User: A phenylalanine, with its large aromatic ring, ends this target sequence from RC0915, an uncharacterized protein of Rickettsia conorii. What makes a nanobody better against it?

Target: MSVQNICSTKAYDMLISNDNAFLVDVRTREEWQQVGIPHLDNKNKVIFLSWQLNKDFEDNFLSIVNDKIHAIIFFLCRSGYRSFIAANFITNIGYKNCYNISDGFEGNNQDKGWKQNNLPWQF

Starting nanobody: QLQLVESGGGLVQAGGSLRLSCTASGSTYEMGWFRQGPGKEREFVASINWDGSITYYVDSVKGRFTISRDNAKNTLYLQMNSLKSEDTAVYYCAAEAEDNPYGYDHWGKGTRVTVSS

Advisor: Every structure here is predicted, and each verdict on binding is computed from those structures rather than measured. Numbering is sequential along each chain, with no antibody scheme. Each round is compared with the reference, the best design so far. For now that is the starting nanobody, which has no reliable placement on the target.

User: What does the binder mutation Y104F do?

Advisor: Y104F ranks lower, so the start remains the reference. It removes the hydroxyl from an aromatic ring in CDR3, the third binding loop. Neither version docks convincingly, so contacts cannot explain the drop.

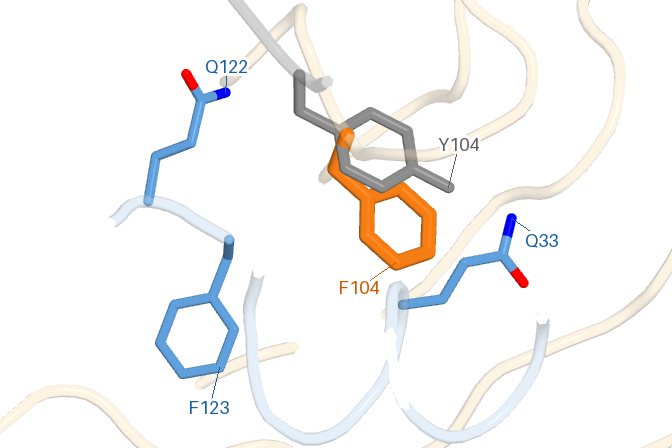
Y104F with target Gln33, Gln122 and Phe123, showing the old side chain in gray, the new one in orange and target residues in blue. Here and below, any dashes link polar atoms that lie close in one sampled model; some don't hold up in repeat predictions, and the text doesn't count them.

User: What about Y56N, Y102I, Y104Q and D105N together?

Advisor: Predicted affinity falls, and the set is dropped. The binder gives up an aromatic ring just past CDR2, plus two rings and a negative charge in CDR3. Its placement stays uncertain, and no single mutation can be blamed.

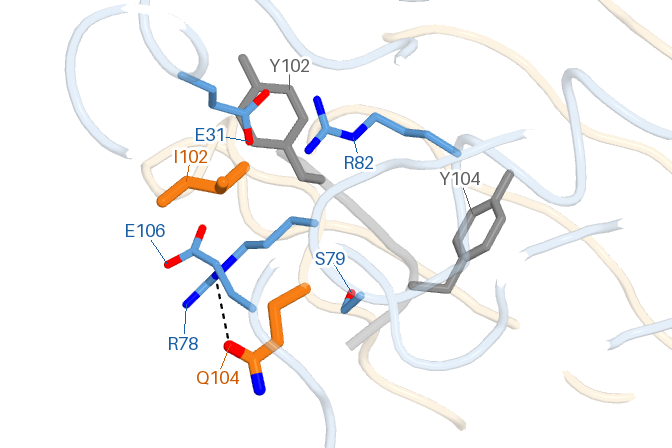
Y102I and Y104Q with target Glu31, Arg78, Ser79, Arg82 and Glu106, the old binder overlaid on the new pose.

User: And E30S with N100D?

Advisor: The pair is predicted to bind worse than the start. It removes a negative charge from CDR1 and adds one to CDR3, without producing a trustworthy interface to interpret.

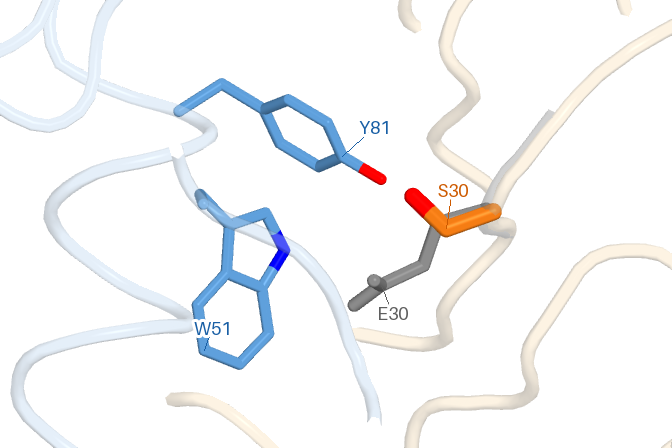
E30S with target Trp51 and Tyr81, the old binder overlaid on the new pose.

User: How do I54R and N100S fare?

Advisor: They rank lower and are set aside. A long, positive side chain replaces hydrophobic Ile54 in the binder's CDR2, while its Asn100 shrinks to serine. Where either sits against the target is unresolved.

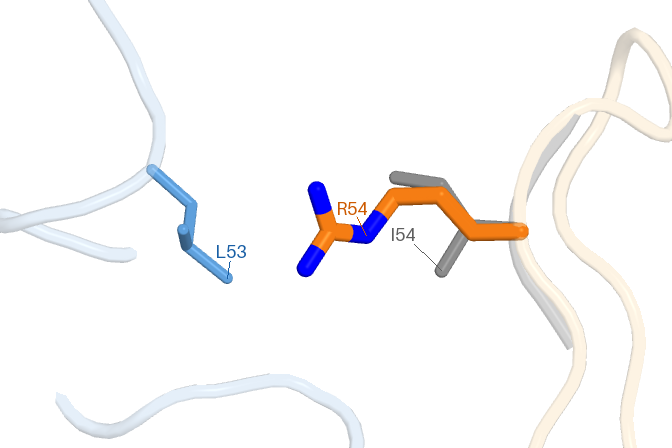
I54R with target Leu53, the old binder overlaid on the new pose.

User: What happens with N100D alone?

Advisor: Predicted affinity falls. Swapping an amide for a similarly sized carboxylate mainly changes charge, which does not help the starting sequence. With the docking still unsettled, the reason is unclear.

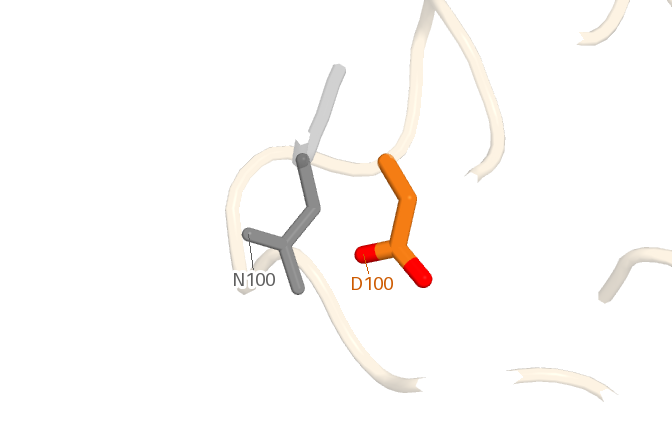
N100D, the old binder overlaid on the new pose, with no target residue near enough to draw.

User: And E30S paired with Y104F?

Advisor: That design ranks lower, leaving the start as the reference. The binder loses a CDR1 carboxylate and a CDR3 hydroxyl, and still finds no dependable position.

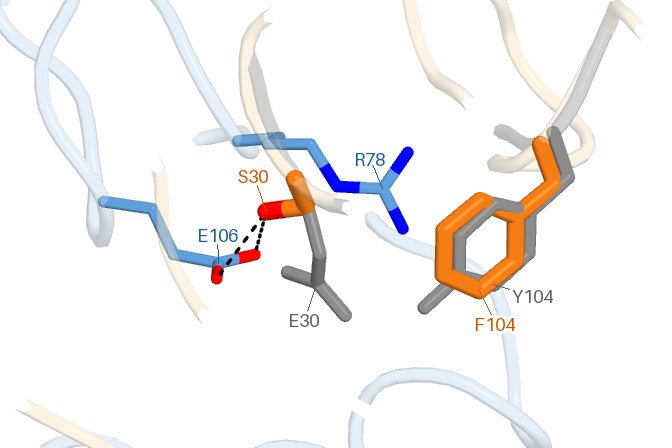
E30S and Y104F with target Arg78 and Glu106, the old binder overlaid on the new pose.

User: What about Y29G, E30S, N100D and Y104F?

Advisor: This combination ranks far higher and becomes the reference. The binder now has a well-defined placement. Its Phe104 rests against target Gln33 and the terminal Phe123, and makes a backbone-to-backbone hydrogen bond with the latter. Binder Asp100 forms a salt bridge with target Lys43, while binder Ser30 grazes Arg29 and Gln33 on a target helix.

Binder Gly29, in CDR1, makes no lasting contact. Y29G is the only mutation not seen earlier, so losing that bulky ring may let the loops settle in a way that suits the other three. It is never tested alone, however, so the credit belongs to the combination.

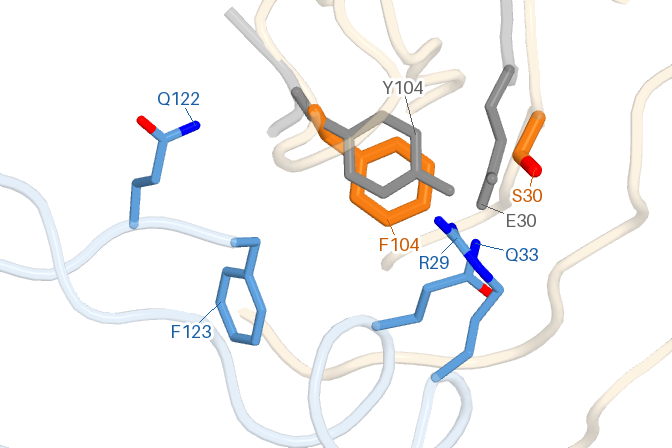
Y104F and E30S with target Arg29, Gln33, Gln122 and Phe123.

User: What comes of N49D, W50G, P101G and G103D?

Advisor: Predicted affinity falls sharply, and the reference stands. The defined placement disappears. Beforehand, binder Pro101 has a backbone hydrogen bond to target Arg29, and binder Gly103 lightly brushes target Ile37, Gln122 and Phe123. The CDR2 residues Asn49 and Trp50 have no persistent contact. Aspartate may crowd position 103, or the new glycines may loosen the loops, but this round cannot separate those causes.

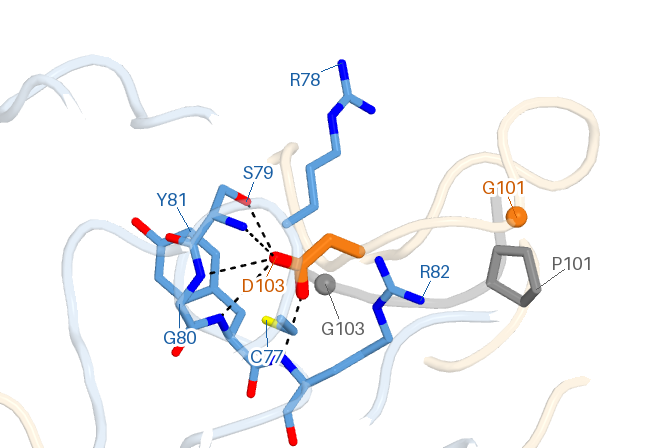
G103D and P101G with the target stretch from Cys77 to Arg82, the old binder overlaid on the new pose.

User: And N49D with P101S?

Advisor: The pair is predicted to bind better, and both mutations join the reference. Binder position 49 still has no stable contact, and Ser101 only skims target Arg29, without the proline's backbone hydrogen bond. Elsewhere, binder Ser30 gains a hydrogen bond to target Gln33, while binder Asp100 loses its salt bridge to target Lys43. This suggests a small resettling of the interface, though the contacts do not clearly explain the gain or assign it to either mutation.

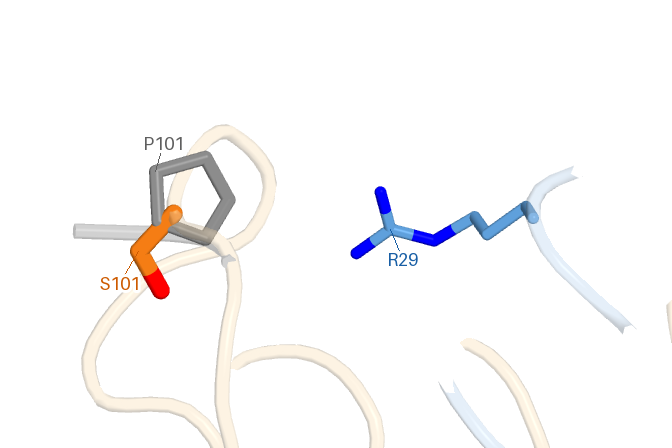
P101S with target Arg29.

User: What does S101G do?

Advisor: Predicted affinity is about unchanged, so the reference keeps Ser101. Glycine gives up the faint contact with target Arg29, which suggests that the serine side chain contributes little.

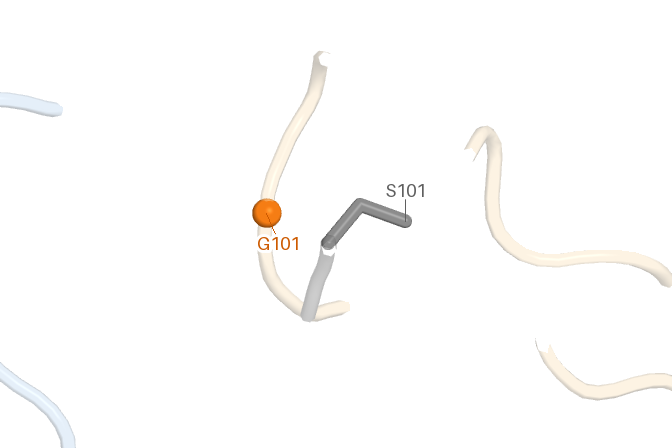
S101G, with no target residue near enough to draw.

User: How about A97G?

Advisor: A97G ranks slightly higher and is carried forward. Neither alanine nor glycine at this CDR3 position holds a contact with the target. Extra backbone freedom might ease the loop's fit, but the contacts offer no explanation.

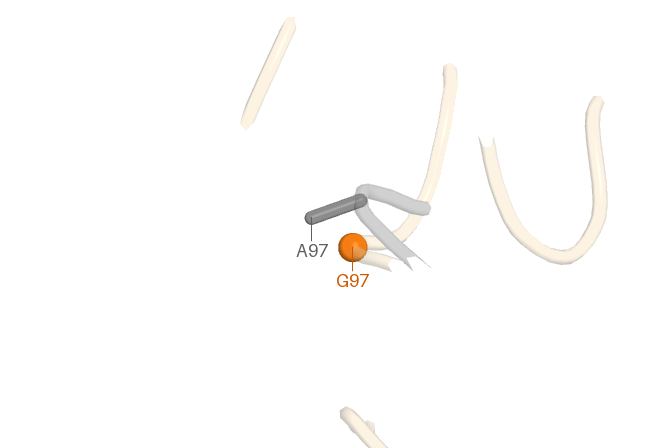
A97G, with no target residue near enough to draw.

User: What about Y56N with G103E?

Advisor: The design is predicted to bind far worse and is discarded. In the reference, binder Tyr56 lies against target Arg29 and Glu30, and binder Gly103 just reaches target Ile37, Gln122 and Phe123. After the mutations, no reliable placement remains. Both rounds that put an acid at position 103 end this way, hinting that there is little room there. Neither isolates it, though, and losing the tyrosine ring could matter as much.

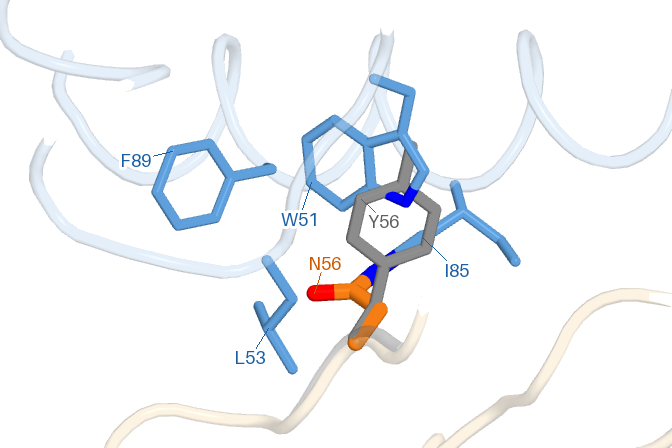
Y56N with target Trp51, Leu53, Ile85 and Phe89, the old binder overlaid on the new pose.

User: And F104W?

Advisor: Predicted affinity falls steeply, so the binder keeps Phe104. Tryptophan preserves the packing against target Gln33 and Phe123 and the backbone bond to Phe123, and adds a hydrogen bond to the Gln33 backbone. Binder Ser30 switches its hydrogen bond from target Gln33 to Arg29, and binder Tyr56 picks up contact with Gln33.

These contacts alone do not account for so large a loss. The bigger ring may strain the fit, and added contacts evidently do not guarantee a better prediction.

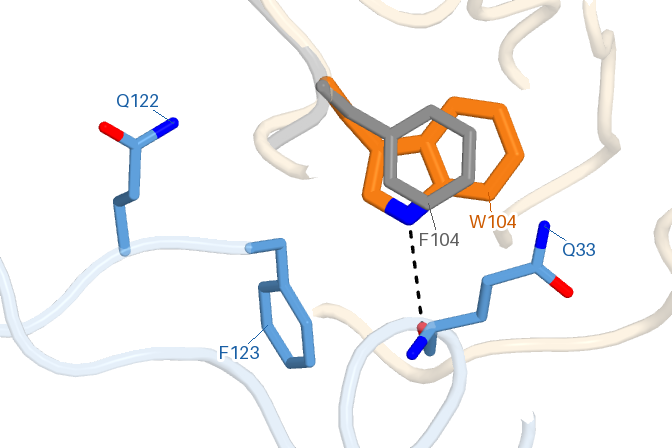
F104W with target Gln33, Gln122 and Phe123.

User: What do S30Y and Y56T do?

Advisor: Together they rank lower, and neither is kept. Binder Tyr30 leans on target Arg29 and Gln33 but lacks serine's hydrogen bond to Gln33. Binder Thr56 still meets target Glu30 but no longer reaches Arg29. Either the lost polar bond or the shorter side chain at position 56 could be responsible.

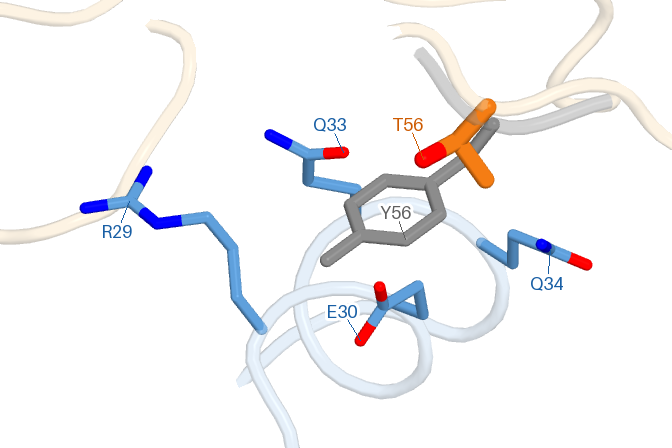
Y56T with target Arg29, Glu30, Gln33 and Gln34.

User: Which design is best overall?

Advisor: The reference carrying Y29G, E30S, N49D, A97G, N100D, P101S and Y104F. It ranks far higher than the start and has a confidently predicted interface.

Final nanobody: QLQLVESGGGLVQAGGSLRLSCTASGSTGSMGWFRQGPGKEREFVASIDWDGSITYYVDSVKGRFTISRDNAKNTLYLQMNSLKSEDTAVYYCAAEGEDDSYGFDHWGKGTRVTVSS

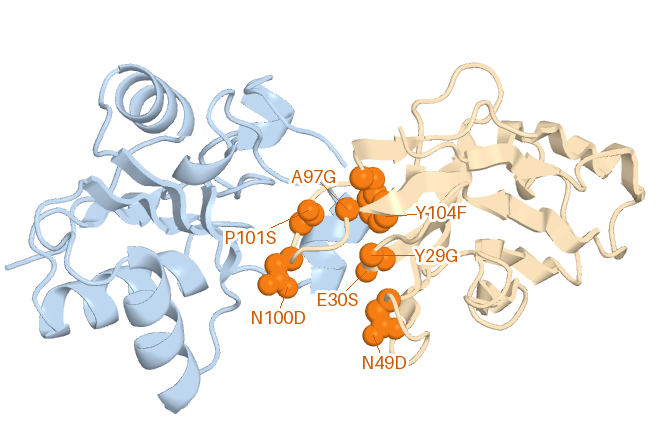
The whole final complex, with the target pale blue, the binder pale orange and side chains that differ from the start as orange spheres.

User: So what does this target want from a binder?

Advisor: The predictions favor aromatic packing around target Phe123, supplied by binder Phe34, Phe104 and Trp107, with a backbone hydrogen bond from Phe104. At position 104, phenylalanine is strongly preferred to tryptophan.

Along the target helix, they favor a mix of rings and polar partners. Binder Tyr56 covers target Arg29 and Glu30, and binder Phe44 meets target Gln33 and Gln34. Binder Tyr102 lies against target Arg29 and Trp32, as well as Phe48 on a strand. The binder's small Ser30 and Ser47 both hydrogen-bond to target Gln33.

Acidic side chains match the site's positive charges. Binder Glu96 pairs with target Arg29, and binder Asp105 pairs with target Lys43 while hydrogen-bonding to Gln122. Most of these roles are read from the modelled complex, without a single mutation to test them.

The predictions also favor glycine at binder position 97, slightly, and at position 29 as part of a combination. They argue against enlarging Phe104 and, less certainly because the mutations come in groups, against an acid in place of Gly103, a bulky ring in place of Ser30 or a short side chain in place of Tyr56.